An aromatic tryptophan, set on a strand between acidic loop residues and hydrophobic neighbours, marks this site on the Bacillota ribosomal silencing factor RsfS. The binder is an antibody Fv, numbered sequentially along each chain.

Target sequence: MEIREVILKAISEKKGYDIKDYDTTSLTPFMDHMIIASTNNTRQNYSICQNIKDRLRENGYKLDFKVEGDADSRWLLIDLKDIVVHLFVREERQVYQMDRLYADVPVETYDL

Starting Fv: VH: EVQLVESGGGLVKPGGSLKLSCTASGFRFFLYFFSWVRQTPEKRLEWVAFISPLSNFIYYPDTVKGRFTISRDNAENTLYLQMSSLKSEDTAIYYCARQAPGVFDYWGLGTTLTVSS VL: DIQMTQSPSSLSASLGGRVTITCKASQDIGKRVAWYQHKPGKGPRLLIHYASDLQPGIPSRFSGSGSGRDYSFSISNLEPEDVATYYCLQEGLPISFGAGTKLELK

Structure prediction before any mutation:
């Protein structure tokens, strides 16, 4: 399973929602995809982060798994080099309007 | 280790111009929002500019709008503040500050601007 | 614009003691308050975010609380390294700071 699909499935398994996958290759050489998802609380946020890590390991990926934030954070940033994941508790996603930063790139919505 | 190092401060006459720089290391610069914040001689902290990761959202308070320009070079991991039409009230220590999830989590040591005749 | 009224402007307290600093916002800010420590010659240091969430590496003797417009920050078991100026910040745009509280030891 491709790394991007592993990540998206891991988010969905723990009931992350409004999952969007932005193809950023036209905007920056520093990453290929930005994945943004919503959660209901900080516990779910952190659980999704840990599930991504576990599913990547189980699928044979050996990545430098860097996370900004912790179990109490309302916004987690997961830096996997070519793929960057943002997890927001509900309304936090609207505060910085992260989706609008990437409004002009190809986007896919996942509803698994 | 996250490091932010400001430079470019100095003494400038009223009406003059100066460009500040902030060089970042220890993290992936392009992922973050940045602000410039200044500390006045009265020890008050004032926000002076805000920039998004892709430079597509930029905000200034009215006190500096039209005179200050924030910019970034994501390839060089550098944040800038171009200041013009400087006034004595712009005298301050200028800090760059990284904004990660919800908050300014790392600040530089500051660079001093003095505007004096 | 949201104004942050911080009090007191200065404090003097004994080693091992406890101090409390308050910030009142001009409107409800939904716990979007951070508290910073600032020492001369250094950049401000983030202590507390989202009114009560302690930053990694910050001692638990620092604490924060509050909701709506009213927020408090406390230091217990005061140590010499706590001599600094403390600021509250609200995170909305435009960003605004309290006027600061200078803490000294007796």
């Amino acid at each position: 399973m491709e790394i991007r699909e592993v990540i998206l499935k891991a988010i969905s398994e723990k009931k992350g929602y409004d999952i969007k996958d932005y193809d950023t290759t036209s905007l920056t050489p520093f990453m290929d995809h930005m994945i943004i998802a919503s959660t209901n609380n900080t516990r779910q946020n952190y659980s999704i982060c840990q599930n991504i890590k576990d599913r990547l390991r189980e699928n044979g990926y050996k990545l430098d798994f860097k996370v900004e934030g912790d179990a109490d954070s309302r916004w987690l940033l997961i830096d996997l080099k070519d793929i960057v994941v943002h997890l927001f508790v509900r309304e936090e996603r609207q505060v910085y309007q992260m989706d609008r930063l990437y409004a002009d790139v190809p986007v896919e919505t996942y509803d698994l | 280790e996250v490091q932010l190092v400001e430079s470019g401060g100095g003494l400038v006459k009223p009406g003059g111009s100066l460009k500040l720089s902030c060089t970042a290391s220890g993290f992936r610069f392009f992922l973050y929002f940045f602000s410039w914040v200044r500390q006045t001689p009265e020890k008050r902290l004032e926000w002076v500019a805000f920039i998004s990761p892709l430079s597509n959202f930029i905000y200034y308070p009215d006190t500096v709008k039209g005179r200050f320009t924030i910019s970034r070079d994501n390839a060089e991991n550098t944040l800038y503040l171009q200041m013009s039409s400087l006034k004595s009230e712009d005298t301050a220590i200028y800090y760059c500050a990284r904004q990660a999830p919800g908050v300014f989590d790392y600040w530089g040591l500051g660079t001093t601007l003095t505007v004096s005749s | 614009d949201i104004q942050m009224t911080q009090s007191p402007s200065s404090l003097s307290a004994s080693l091992g003691g406890r101090v409390t600093i308050t910030c009142k916002a001009s409107q409800d800010i939904g716990k979007r308050v951070a508290w910073y420590q600032h020492k001369p010659g250094k950049g401000p240091r983030l202590l507390i975010h989202y009114a009560s969430d302690l930053q990694p590496g910050i001692p638990s003797r620092f604490s924060g609380s509050g909701s709506g417009r009213d927020y408090s920050f406390s230091i217990s078991n005061l140590e010499p390294e706590d001599v600094a100026t403390y600021y509250c910040l609200q995170e909305g745009l435009p960003i605004s700071f309290g006027a600061g509280t200078k803490l000294e030891l007796k």

All structures and outcomes here are computed, and none has been confirmed by experiment. Each design is built on and compared with the reference, the best design up to that point.

The first change is heavy-chain Y32H, in CDR-H1, and the predicted hold on the target is neither tighter nor looser. Tyrosine both hydrogen-bonds to target Glu68 and rests against it. The smaller histidine keeps only the hydrogen bond, which suggests that the polar contact matters more than ring size. Tyr32 stays.

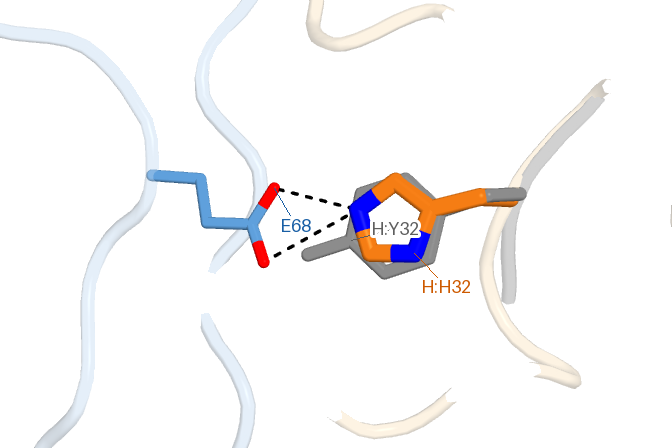
Heavy-chain Y32H beside target Glu68, with the old side chain gray, the new one orange and target residues blue. Here and below, any dashes link polar atoms that lie close in one sampled model; only those that persist from model to model count as bonds in the text.

The design with heavy-chain N56W and Q99M is predicted to underperform the reference. In CDR-H2, Asn56 hydrogen-bonds to the backbone of target Leu101. Tryptophan spreads over target Leu27, Leu101 and Tyr102 but loses that bond, and heavy-chain Pro53 and Phe57 each give up a contact. Met99 in CDR-H3 meets target Tyr96 as glutamine did. The disturbance in CDR-H2 is the likelier cause, and both substitutions are dropped.

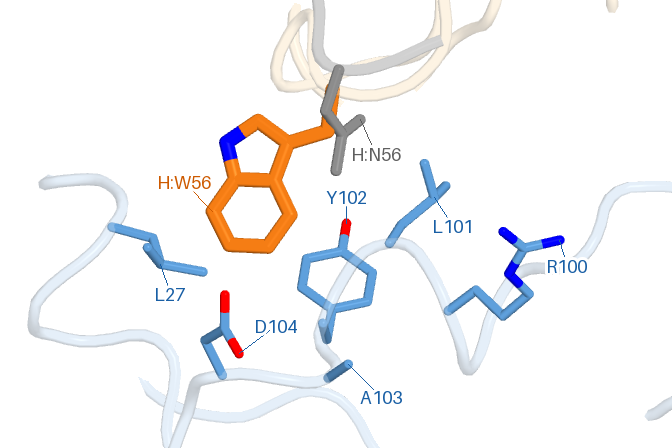
Heavy-chain N56W near target Leu27, Arg100, Leu101 and Tyr102.

With heavy-chain F30M and N56A, predicted binding comes out far weaker. Phe30 in CDR-H1 lies against target Phe30 and Met31, whereas methionine exchanges Met31 for Thr28. Alanine cannot make the asparagine's hydrogen bond and only grazes target Leu101. Either loss could be responsible, and neither substitution is kept.

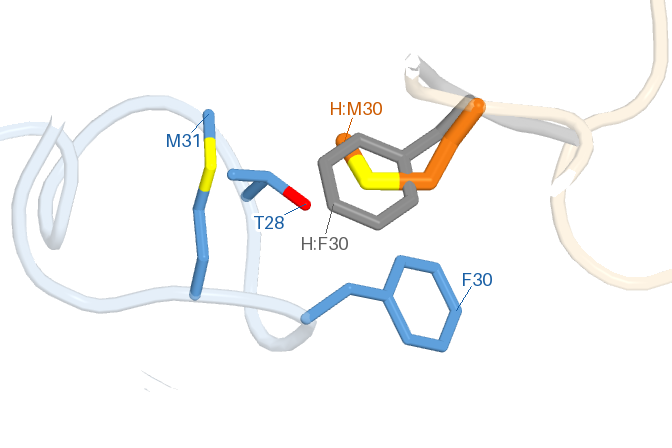
Heavy-chain F30M near target Thr28, Phe30 and Met31.

The outcome of heavy-chain F30I with light-chain Y50I is a large predicted loss of binding. Ile30 also shifts from target Met31 to Thr28. In CDR-L2, Ile50 still touches target Arg74, but has no aromatic face to offer its positive charge. New hydrophobic contacts elsewhere apparently fail to make up for the missing rings, so the reference stands.

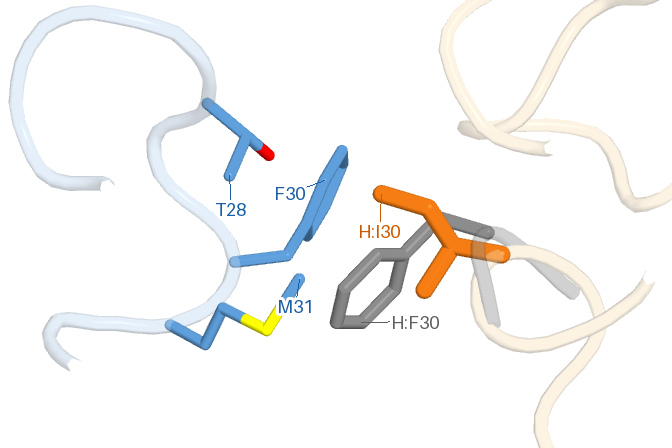
Heavy-chain F30I near target Thr28, Phe30 and Met31.

Light-chain R32H and Y50L are introduced next, and modelled binding declines. Arg32 in CDR-L1 forms a salt bridge with target Glu92, while the shorter, mostly neutral histidine just brushes Val95. Leu50 remains against target Arg74. The broken bridge is a plausible cause, although the lost ring may contribute. Both are set aside.

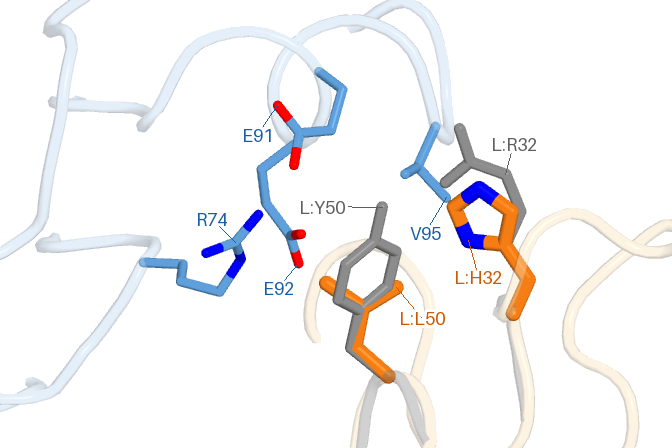
Light-chain R32H and Y50L near target Arg74, Glu92 and Val95, with the old binder laid onto the new pose.

Heavy-chain L54T and light-chain D53K together tighten the predicted hold. Thr54 in CDR-H2 keeps the leucine's contact with target Tyr102. In CDR-L2, Asp53 had hardly met target Asp72, a like charge. Lysine now lies along it, forms a salt bridge with Asp70 and hydrogen-bonds to Ser73. Matching this acidic loop probably explains the gain, though the substitutions are not tested apart. This design becomes the reference.

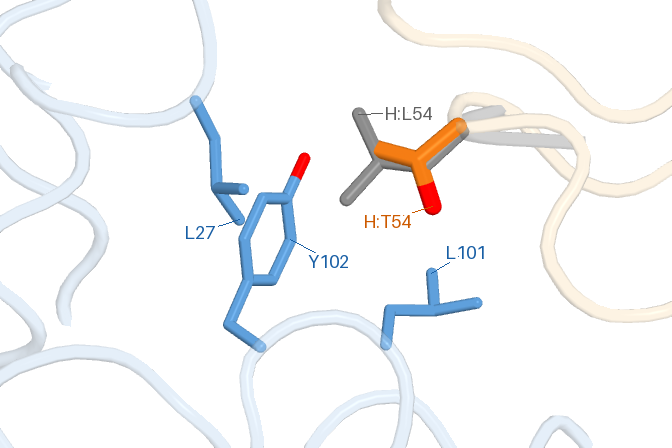
Heavy-chain L54T near target Leu27, Leu101 and Tyr102.

The heavy-chain P101L design outperforms the reference in predicted binding. This CDR-H3 position touches target Glu68 and Trp75 both before and after, so new partners do not explain the gain. Leucine may cover the indole more fully, or removing proline may let the loop settle. Leu101 is carried forward.

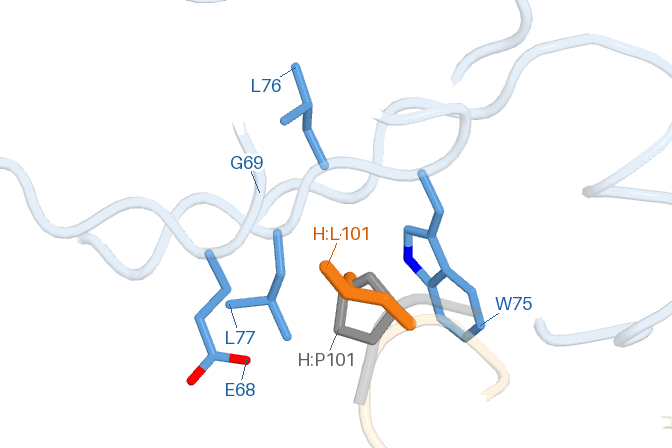
Heavy-chain P101L near target Glu68, Trp75 and Leu77.

With heavy-chain R28M and F33W, both in CDR-H1, predicted binding is far weaker. In the reference, Arg28 forms a salt bridge with target Asp79 and hydrogen-bonds to the backbone of Phe30 and Lys81, while Phe33 sits against target Met98 and Leu101. Methionine lacks those polar groups and tryptophan may be too bulky, but the new complex is too uncertain to assign contacts. Neither is adopted.

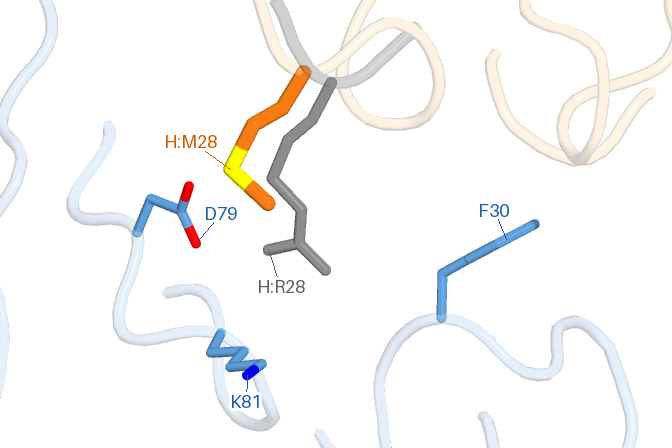
Heavy-chain R28M near target Phe30, Asp79 and Lys81.

Heavy-chain R98D with light-chain E91M gives a loss of predicted binding. Arg98 in CDR-H3 pairs with target Glu68, whereas aspartate shares that residue's charge and finds no lasting partner. Position 91 in CDR-L3 only skims target Tyr96 either way, which points to the lost salt bridge. The reference is unchanged.

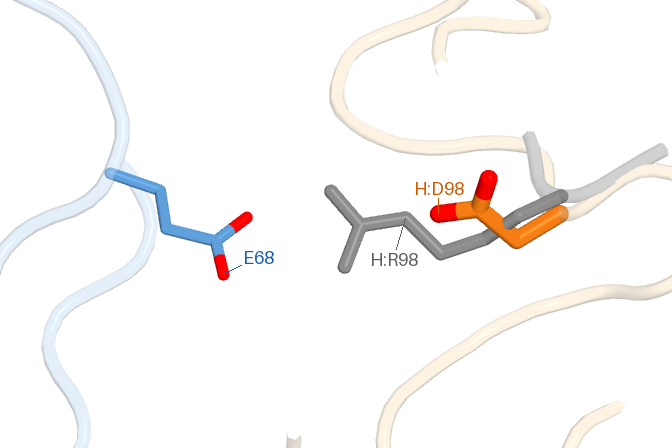
Heavy-chain R98D beside target Glu68.

Light-chain Y50E and K53Y are made together, and the result is a steep decline in modelled binding. Glu50 replaces the tyrosine's hydrogen bond and packing at target Arg74 with a salt bridge. Tyr53 leans on target Asp72 but forfeits the bridge to Asp70. CDR-L2 thus turns more negative beside an acidic loop, which may outweigh the new pairing. Both are discarded.

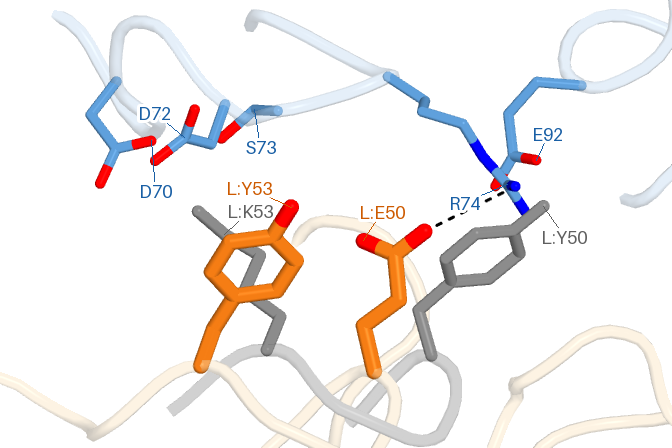
Light-chain Y50E and K53Y near target Asp70, Asp72 and Arg74.

The next change is heavy-chain F57I with light-chain P94E, and the predicted hold is tighter. Ile57 keeps the contact with target Arg100 but releases Leu101. Heavy-chain Thr54 and Asn56 gain hydrogen bonds to the backbone of target Leu101 and Arg100, respectively, perhaps because the smaller side chain lets CDR-H2 approach. Position 94 in CDR-L3 makes no consistent contact before or after, so its share is unknown. Both enter the reference.

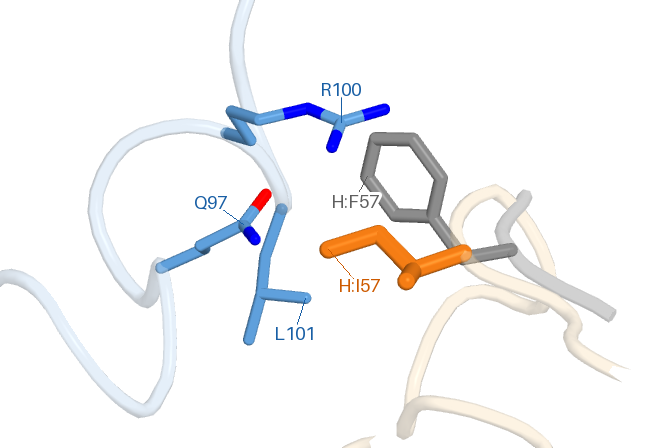
Heavy-chain F57I near target Gln97, Arg100 and Leu101.

The design with heavy-chain R28E and F30L falls far short of the reference in predicted binding. Glu28 loses the arginine's salt bridge and backbone bonds, and brings a like charge toward target Asp79. Leu30 retains target Phe30 but not Met31. Heavy-chain Thr54 also loses its hydrogen bond, suggesting that the disruption spreads beyond CDR-H1. Neither is retained.

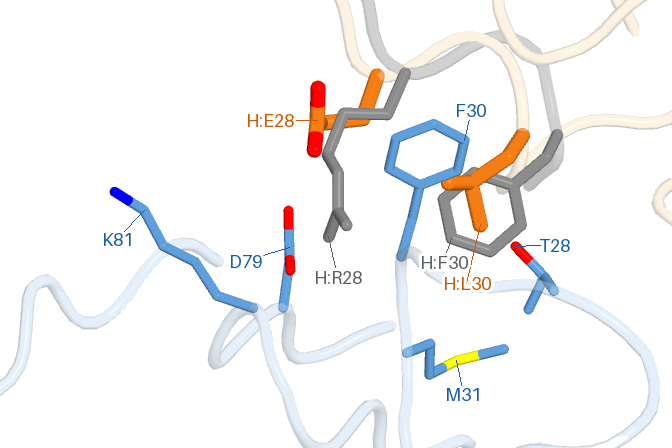
Heavy-chain R28E and F30L near target Phe30, Met31, Asp79 and Lys81.

With heavy-chain L101I and G102S, predicted binding comes out weaker. Isoleucine still meets target Glu68 and Trp75. Gly102 had only light contact with target Trp75 and Tyr96, and Ser102 adds a hydrogen bond to Tyr96 through its backbone. These contacts do not explain the decline, though early branching or the loss of glycine could strain CDR-H3. The reference stands.

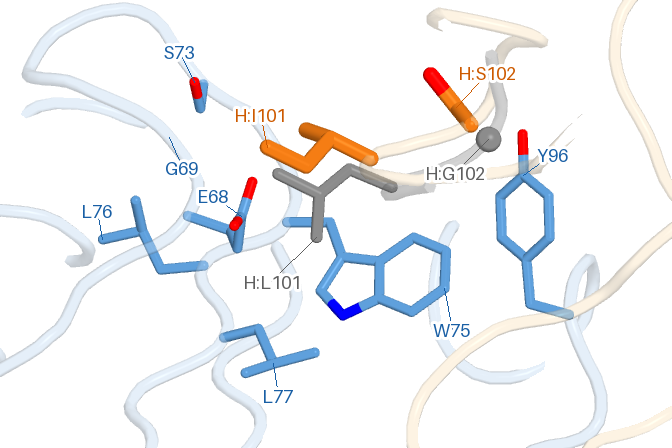
Heavy-chain L101I and G102S near target Glu68, Trp75 and Tyr96.

The outcome of light-chain R32N and K53S is a loss of predicted binding. Both short, neutral side chains disengage, removing the salt bridges to target Glu92 and Asp70, and light-chain Tyr50 loses its hydrogen bond to target Arg74. Relieving the like-charge approach between Arg32 and that target arginine seems too little compensation. The basic residues stay.

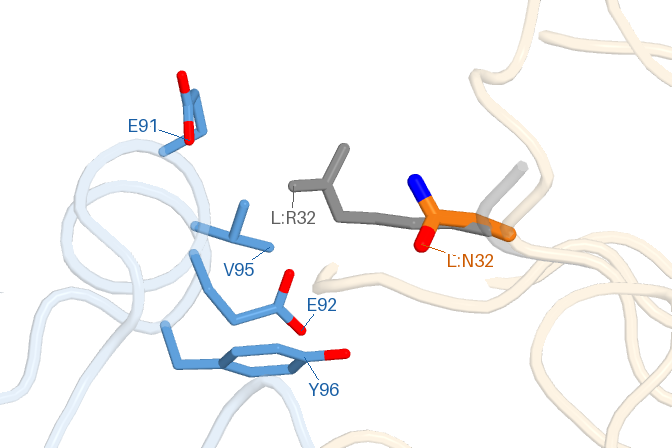
Light-chain R32N near target Glu92, Val95 and Tyr96.

Heavy-chain R28F and L101Q are introduced, and modelled binding declines sharply. Phe28 abandons the arginine's polar contacts and settles on target Phe30 and Met31, while heavy-chain Phe30 moves to target Leu27 and Thr28. Gln101 keeps the leucine's partners and adds a hydrogen bond to target Glu68. The rearranged CDR-H1 is the likelier cause, and both substitutions are dropped.

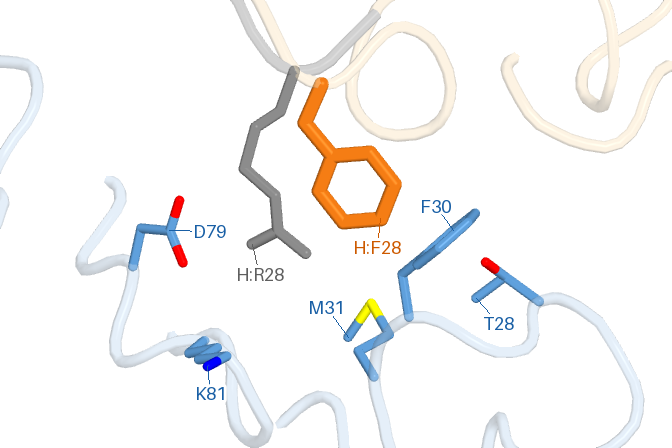
Heavy-chain R28F near target Phe30, Met31, Asp79 and Lys81.

The best design overall carries heavy-chain L54T, F57I and P101L with light-chain D53K and P94E. It is predicted to bind far better than the starting Fv, and its interface is modelled with confidence.

Final Fv: VH: EVQLVESGGGLVKPGGSLKLSCTASGFRFFLYFFSWVRQTPEKRLEWVAFISPTSNIIYYPDTVKGRFTISRDNAENTLYLQMSSLKSEDTAIYYCARQALGVFDYWGLGTTLTVSS VL: DIQMTQSPSSLSASLGGRVTITCKASQDIGKRVAWYQHKPGKGPRLLIHYASKLQPGIPSRFSGSGSGRDYSFSISNLEPEDVATYYCLQEGLEISFGAGTKLELK

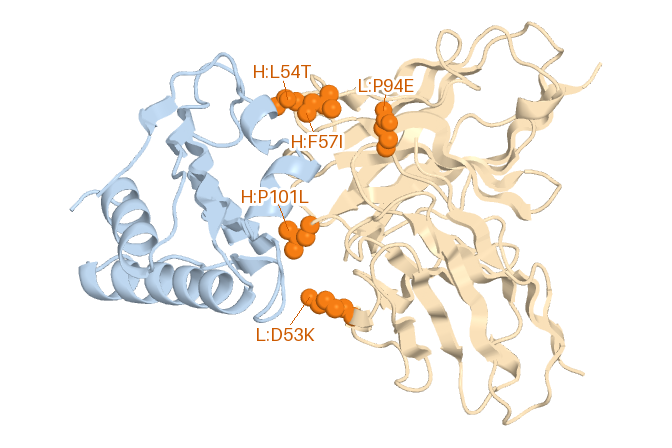
The final complex, with the target pale blue, the binder pale orange and side chains that differ from the start as orange spheres.

The predictions favor long, basic side chains facing the target's acids: heavy-chain Arg28 at Asp79, heavy-chain Arg98 at Glu68, light-chain Arg32 at Glu92 and light-chain Lys53 at Asp70. They also favor aromatic rings at heavy-chain 30, against target Phe30 and Met31, and at light-chain 50, against target Arg74. Heavy-chain Leu101 suits target Trp75, and either tyrosine or histidine at heavy-chain 32 can hydrogen-bond to target Glu68. In CDR-H2, small polar Thr54 and Asn56 beside Ile57 engage the target backbone at Arg100 and Leu101.

Most of these preferences are inferred from paired substitutions. The predictions argue against neutralizing or reversing the basic residues, replacing the rings at heavy-chain 30 and light-chain 50, and trading the hydrogen bond of heavy-chain Asn56 for bulk.